Biochemist: Which surface does this nanobody cover? The target is the cobalamin biosynthesis protein CbiX from an unclassified Nitrospirota, possibly just one domain of it.

Target sequence: MEKAIIILGHGSRQADADSTIRRIAADIRSIGGFEIVAHAFLQHTRPGPEEALEQCVKEGADMIVIVPFFLQPGGHVSKDVPALLQKARGSYPRVAIRVTEFVGSHPLMARIVADLAEKSQVL

Starting nanobody: QVQLQQSGGGLVQAGGSLRLSCAASGRTFSIYAMGWFRQAPGKEREFVGGIFWDDGSTTYADSVRGRFTISRDDAKATVYLQMNSLKPEDTAVYYCATGPLTARLSSSRGYDIWGQGTQVTVSS

Computed backbone of the complex, before any changes:
């Protein structure tokens, strides 16, 4: 079974805003567990989610797990992600496609916030 | 768009070394991954090794691990394949490839742009 992960960011017109998603993708490759590691953005920058899905399928994905990399679910995210999933399943009926909870809802998030606060420096 | 120009290659004795180059031109700031593939006569094209541009991480086929090394020169948008301890089985046409969306280095289908190929011949 060839597993793909897509880390799905919101995207931004700011040149540096998307580097975090790309860095997370690189770190996940080092962690392992997924043969295909992609990223995507809902708006403003490439690749879009449809491009990332097509790429994963081209590279041989049997399963694609989409992880919304958001701290909070916005209106666009709550509509766009379900619509993306429905369309993707229609386009790739032989590929198992799943969407997880968004990153901000993960129970470890409070530990991340506390750790950052503990290590704070004067700005 | 991105264009790839390969250089290096040629004839070398078994146990010898060779360095291949793959220079990108055009919109090179959109390079995300570079891969090396090879195809021997009568065989299917196979993955040799690749590199993700962001972190420089590399992956190699088992048949070349420990003998081949990929490096890059960001200023020249160039990837190198250093081939050491060459064997007659390494004889093939070598291709470099790139793609802005490549998510798996070893998948030839994940690359959009391919170099012209360069012959490597390893004599016994």

Structural biologist: It covers a strand, target Ile36 to His39, and a neighboring helix bearing Gln55, Lys58 and Glu59, mostly through CDR3. CDR1 and CDR2 reach target Arg29 on another helix. Numbering runs sequentially along each chain, without an antibody scheme. All structures and outcomes here are computed, and none has experimental support.

Biochemist: Each step edits the baseline, the best design so far. How does D54N+A103G fare?

Structural biologist: Binder Asp54 grazes target Arg22, while binder Ala103 rests on target Ala38 and hydrogen-bonds through its backbone to Val37 and Glu59. The calculation strongly disfavors the pair, so the baseline stays. No reliable binding arrangement emerges. Glycine may loosen the loop and remove packing, though either swap could be responsible.

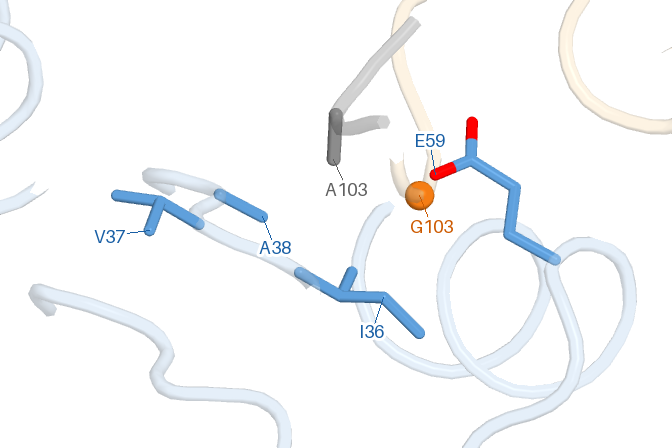
A103G overlaid on the baseline pose near target Val37, Ala38 and Glu59, with the old side chain gray, the new orange and target residues blue. Dashes in these pictures mark polar contacts in a single prediction; the discussion ignores those that don't recur across predictions.

Biochemist: What about T102V+A103F?

Structural biologist: Binder Thr102 only brushes target Gln55 and Glu59, and Ala103 sits against the target strand. The modelled interaction gets stronger, and both swaps enter the baseline. The nanobody shifts, and its Phe103 gives up the backbone bonds to nestle among target Ala38, Ala52, Gln55 and Cys56. Binder Pro100 and Leu101 gain contact with target Arg46 and Glu51, respectively. Binder Val102 has no lasting contact, so the ring filling a largely nonpolar hollow is the likelier explanation, although it isn't isolated.

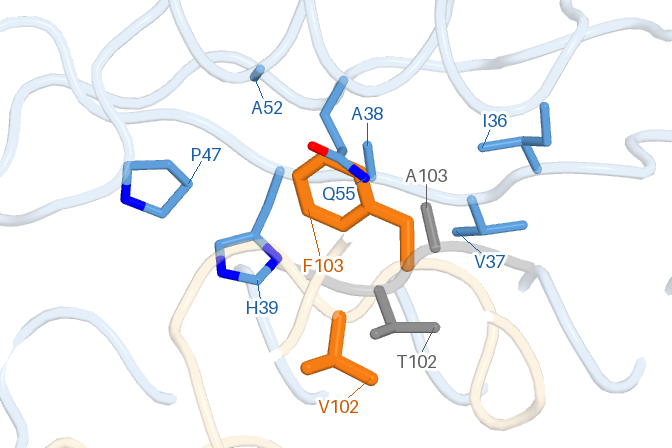
T102V+A103F beside target Ala38, Ala52 and Gln55.

Biochemist: And D54Q+R109I?

Structural biologist: Binder Asp54 now lies against target Arg22, and binder Arg109 against target Lys58. Predicted affinity is essentially unchanged, and neither swap is kept. The glutamine touches target Arg23 instead, while the isoleucine meets target Lys58 and Glu59. Neither original charge seems essential.

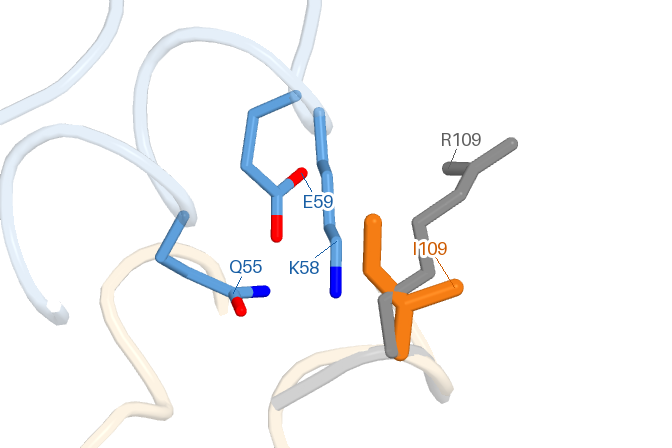
R109I near target Gln55, Lys58 and Glu59.

Biochemist: What happens with F52Y+L101F?

Structural biologist: Binder Phe52 leans on target Arg29, and binder Leu101 on target Pro47, Glu51 and Gln55. This step is expected to enhance affinity and becomes the baseline. The tyrosine keeps the packing and adds a hydrogen bond to target Arg29. The phenylalanine extends to target Arg46, and its backbone bonds to Gln55. Binder Phe103 and Arg104 regain backbone bonds to target Glu59, although binder Asp55 and Pro100 lose packing. The added hydroxyl, the broader ring or both may help.

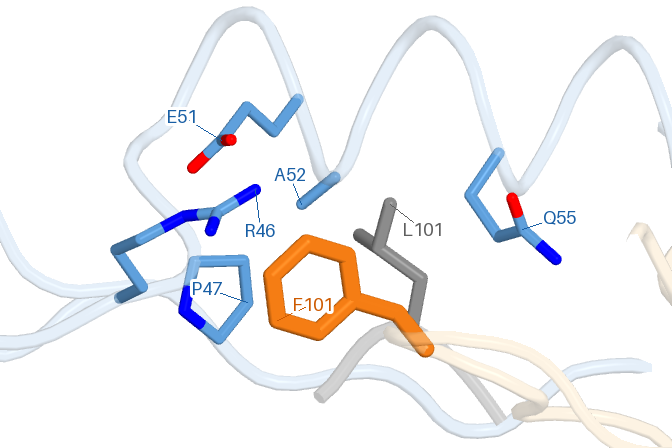
L101F among target Arg46, Pro47, Glu51 and Gln55.

Biochemist: How about R104I+S107R?

Structural biologist: Binder Arg104 forms a salt bridge with target Glu2, lies along Glu35 and Ile36, and bonds through its backbone to Glu59, which binder Ser107 also touches. The change is computed to be highly unfavorable and is dropped. The nanobody has no dependable placement. Isoleucine cannot make that salt bridge, and arginine may be too bulky at binder position 107.

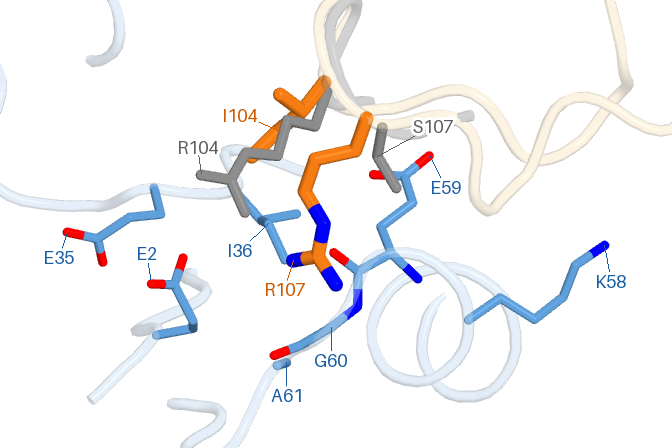
R104I+S107R superimposed on the baseline pose near target Glu2, Glu35 and Glu59.

Biochemist: What does V102L+F103P do?

Structural biologist: Binder Val102 at most skims target Gln55 and Glu59, while Phe103 occupies the target's hollow. The modelled interaction gets much weaker, so the baseline holds. No new contacts can be trusted, but proline lacks both the aromatic ring and a backbone NH, and could distort the loop.

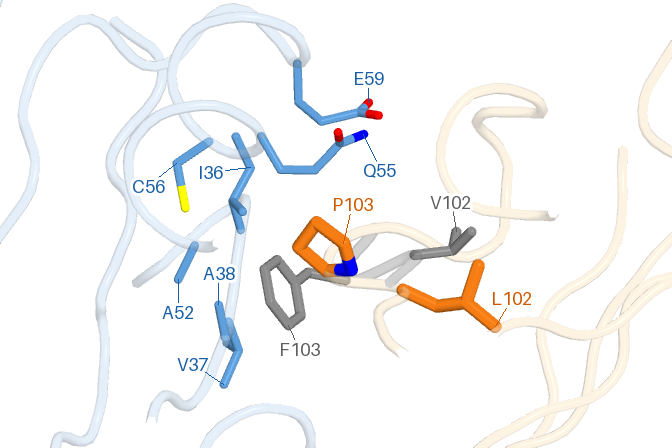
V102L+F103P near target Ala38, Ala52 and Cys56.

Biochemist: And G99A+F103A?

Structural biologist: Binder Gly99 has no stable target contact, whereas Phe103 spans the target's strand and helix. The pair is heavily disfavored by the calculation and set aside. Binder Ala103 still touches target Ala38 and bonds to Glu59, but no longer reaches Ala52, Gln55 or Cys56. That suggests filling the hollow matters, although replacing the glycine could also strain the loop.

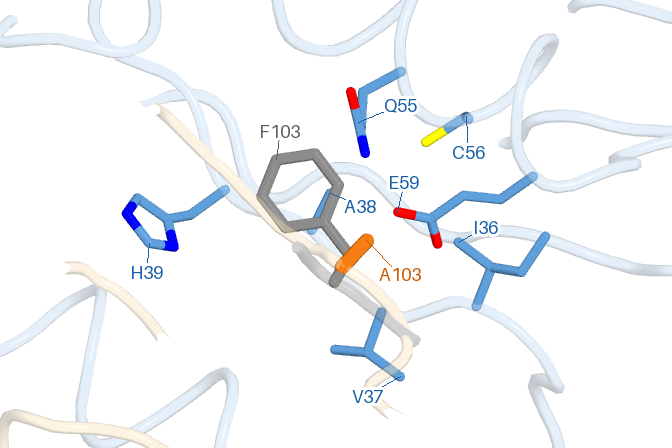
F103A beside target Ala38, Gln55 and Cys56.

Biochemist: What comes of F101L+R104F?

Structural biologist: Binder Phe101 covers target Arg46, Pro47, Glu51 and Gln55, and binder Arg104 pairs with target Glu2. These swaps are expected to reduce affinity sharply and aren't retained. No convincing complex forms in the model. Leucine was accommodated at binder position 101 earlier, so I suspect the loss of positive charge beside the target's glutamates.

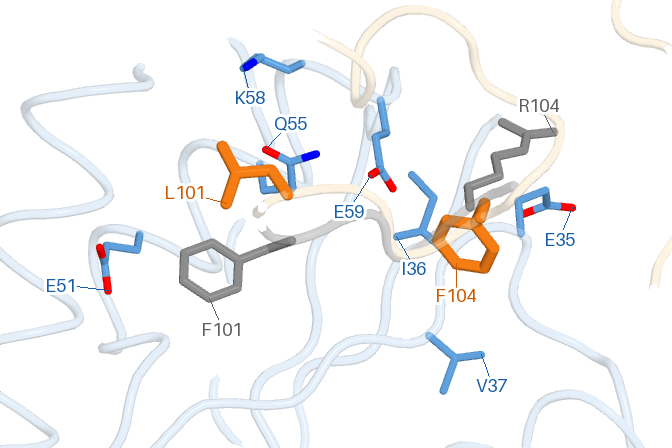
F101L+R104F overlaid on the baseline pose near target Glu35, Ile36 and Glu51.

Biochemist: How does F101Y+F103M turn out?

Structural biologist: The binder's Phe101 lies over target Pro47, and its Phe103 sits in the hollow. The calculation strongly disfavors replacing them this way, and both stay. With the binding arrangement uncertain, contacts don't explain it. Flexible methionine may fill the hollow less well, or the tyrosine hydroxyl may fit poorly.

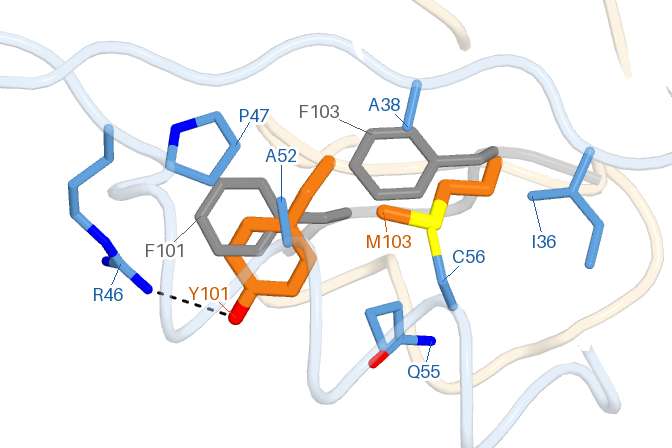
F101Y+F103M near target Ala38, Arg46, Pro47 and Cys56.

Biochemist: What about Y32R+S107A?

Structural biologist: Binder Tyr32 initially touched target Arg29 and His39 but has no persistent contact in this baseline. Binder Ser107 rests on target Glu59. The step is computed to be favorable, and both swaps carry forward. The alanine keeps that packing, and binder Arg104 gains a hydrogen bond to the backbone of target Glu59, while binder Phe101 loses its bond to target Gln55. Binder Arg32 lies against target Arg22, where like charges should repel, so the contacts don't clearly explain the gain.

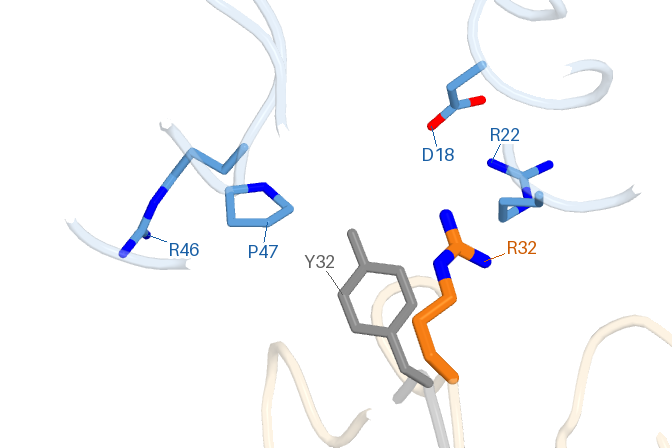
Y32R near target Asp18, Arg22 and Arg46.

Biochemist: And F101K+G110Y?

Structural biologist: Binder Phe101 covers the patch around target Pro47, and the backbone of binder Gly110 hydrogen-bonds to target Gln55. The modelled interaction becomes far weaker, leaving the baseline as it is. The variant can't be placed reliably. Lysine would bring positive charge near target Arg46, and tyrosine may not fit where glycine approaches the helix.

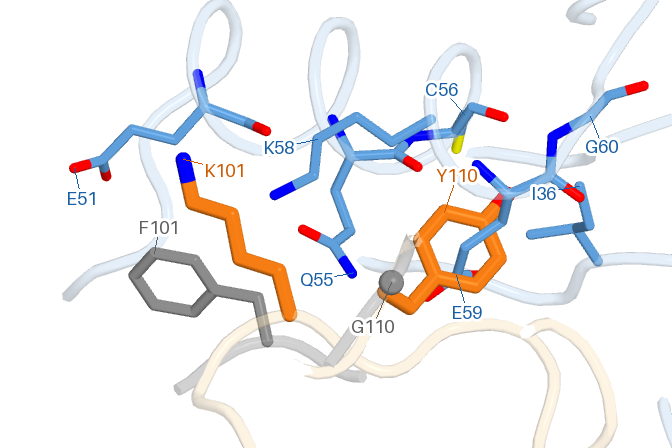
F101K+G110Y superimposed on the baseline pose near target Glu51, Gln55 and Lys58.

Biochemist: What is predicted for F101T+F103M?

Structural biologist: Binder Phe101 holds the same patch, and binder Phe103 now touches target Ile36 as well as the rest of the hollow. A large reduction in affinity is expected, so neither swap stays. There is no trustworthy pose to inspect. Threonine offers less surface, and methionine again appears in a disfavored pair, but their effects can't be separated.

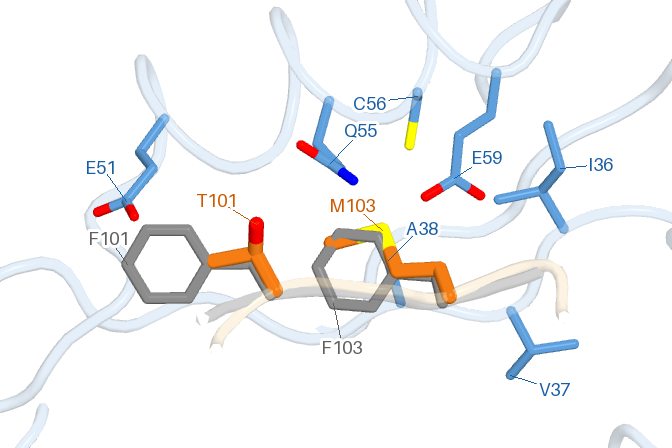
F101T+F103M beside target Ile36, Ala38, Glu51 and Gln55.

Biochemist: How about F103S+G110L?

Structural biologist: Binder Phe103 and Gly110 both meet target Gln55, by packing and a backbone bond respectively. The result is computed to be very unfavorable and is discarded. The model settles on no clear interface. Small, polar serine would probably leave the hollow empty, while leucine could crowd the helix.

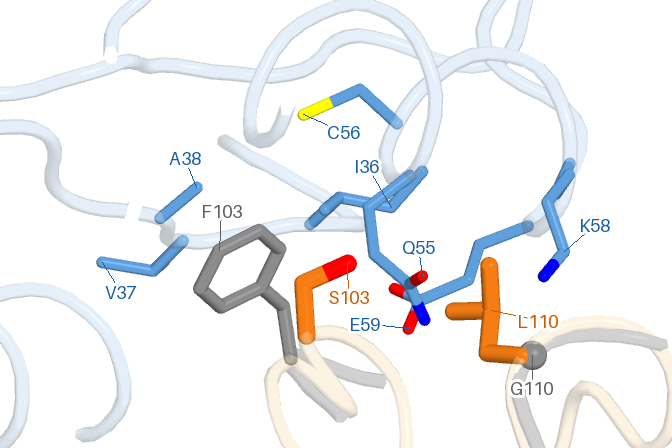
F103S+G110L overlaid on the baseline pose near target Ala38, Gln55 and Lys58.

Biochemist: What does R32Y+F103P give?

Structural biologist: Binder Arg32 touches target Arg22, and binder Phe103 fills the hollow while bonding to target Glu59. The modelled interaction weakens greatly, and the baseline stands. New contacts are uncertain. Earlier baselines carried tyrosine at binder position 32, which makes proline the likelier cause.

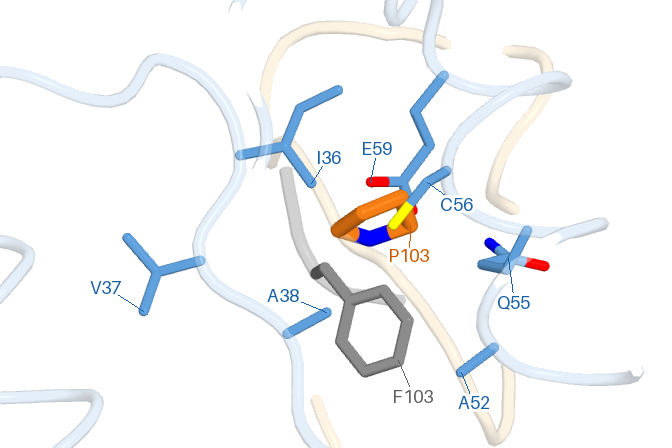
F103P superimposed on the baseline pose near target Ala38, Ala52 and Cys56.

Biochemist: And V102T+R104S?

Structural biologist: Binder Val102 lightly touches target Gln55 and Glu59, whereas binder Arg104 engages target Glu2, Glu35, Ile36 and Glu59. This pair is disfavored by the calculation, though less severely, and isn't adopted. Threonine makes the same faint contacts as valine, but serine keeps only its backbone bond to target Glu59. Losing arginine's salt bridge and packing probably accounts for the decline.

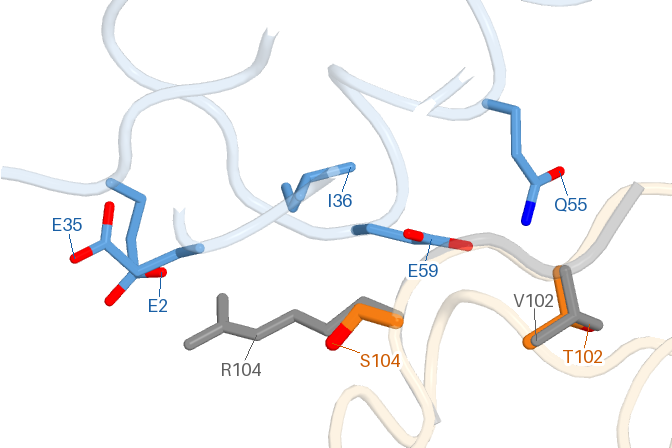
V102T+R104S near target Glu2, Glu35, Ile36 and Glu59.

Biochemist: What happens with V102K+A107R?

Structural biologist: Binder Val102 is at the fringe of the target helix, and binder Ala107 sits against target Glu59. The swaps are expected to reduce affinity greatly, so they are left behind. No credible pose results. A nearby glutamate apparently doesn't ensure that positive charge helps, perhaps because these long side chains lack room or disturb CDR3.

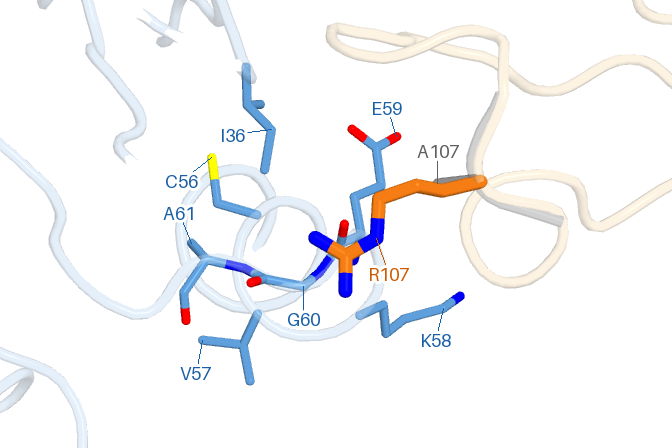
A107R overlaid on the baseline pose near target Lys58, Glu59 and Gly60.

Biochemist: How does D55E+F101L fare?

Structural biologist: Binder Asp55 just reaches target Ala26, and binder Phe101 covers target Arg46, Pro47, Glu51 and Gln55. The modelled interaction stays about level, and the baseline is retained. The longer glutamate rests on target Ala26 and forms a salt bridge with Arg29. Leucine loses target Arg46 but keeps the other contacts and bonds through its backbone to Gln55. A gain may offset a loss, or both swaps may be nearly neutral.

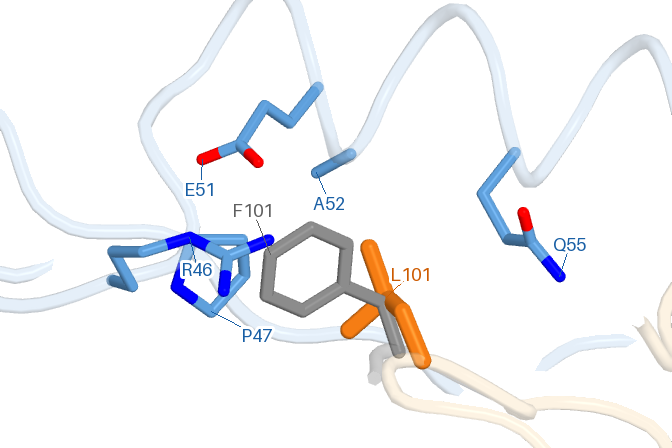
F101L among target Arg46, Pro47, Glu51 and Gln55.

Biochemist: Which design comes out best overall?

Structural biologist: The one carrying Y32R+F52Y+L101F+T102V+A103F+S107A. Its modelled interaction is much stronger than the starting nanobody's, and its interface is predicted with confidence.

Final nanobody: QVQLQQSGGGLVQAGGSLRLSCAASGRTFSIRAMGWFRQAPGKEREFVGGIYWDDGSTTYADSVRGRFTISRDDAKATVYLQMNSLKPEDTAVYYCATGPFVFRLSASRGYDIWGQGTQVTVSS

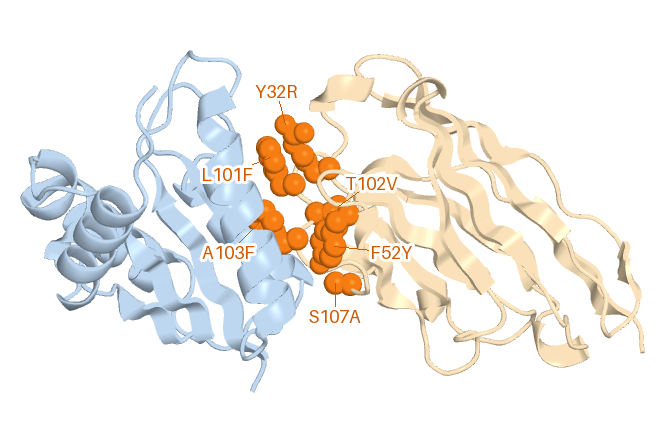
The whole final complex, with the target pale blue, the binder pale orange and side chains that differ from the start as orange spheres.

Biochemist: So what does this target want from a binder?

Structural biologist: The predictions favor an interface carried by CDR3, though paired swaps make each position's role an inference. They favor phenylalanine at binder position 103, filling the hollow lined by target Ile36, Ala38, Ala52, Gln55 and Cys56. Binder position 101 suits phenylalanine or leucine over target Pro47, and 104 suits arginine reaching target Glu2. Small residues fit beside the helix, with binder Ala107 against target Glu59 and binder Gly110 bonded to target Gln55. Around that core, binder Tyr52 lays a ring against target Arg29, and binder Asp112, never varied, pairs with target Lys58.

The calculation disfavors pairs that replace binder Phe103 with something small, flexible or proline, put lysine, threonine or tyrosine at 101, remove Arg104, or add bulk at 107 or 110.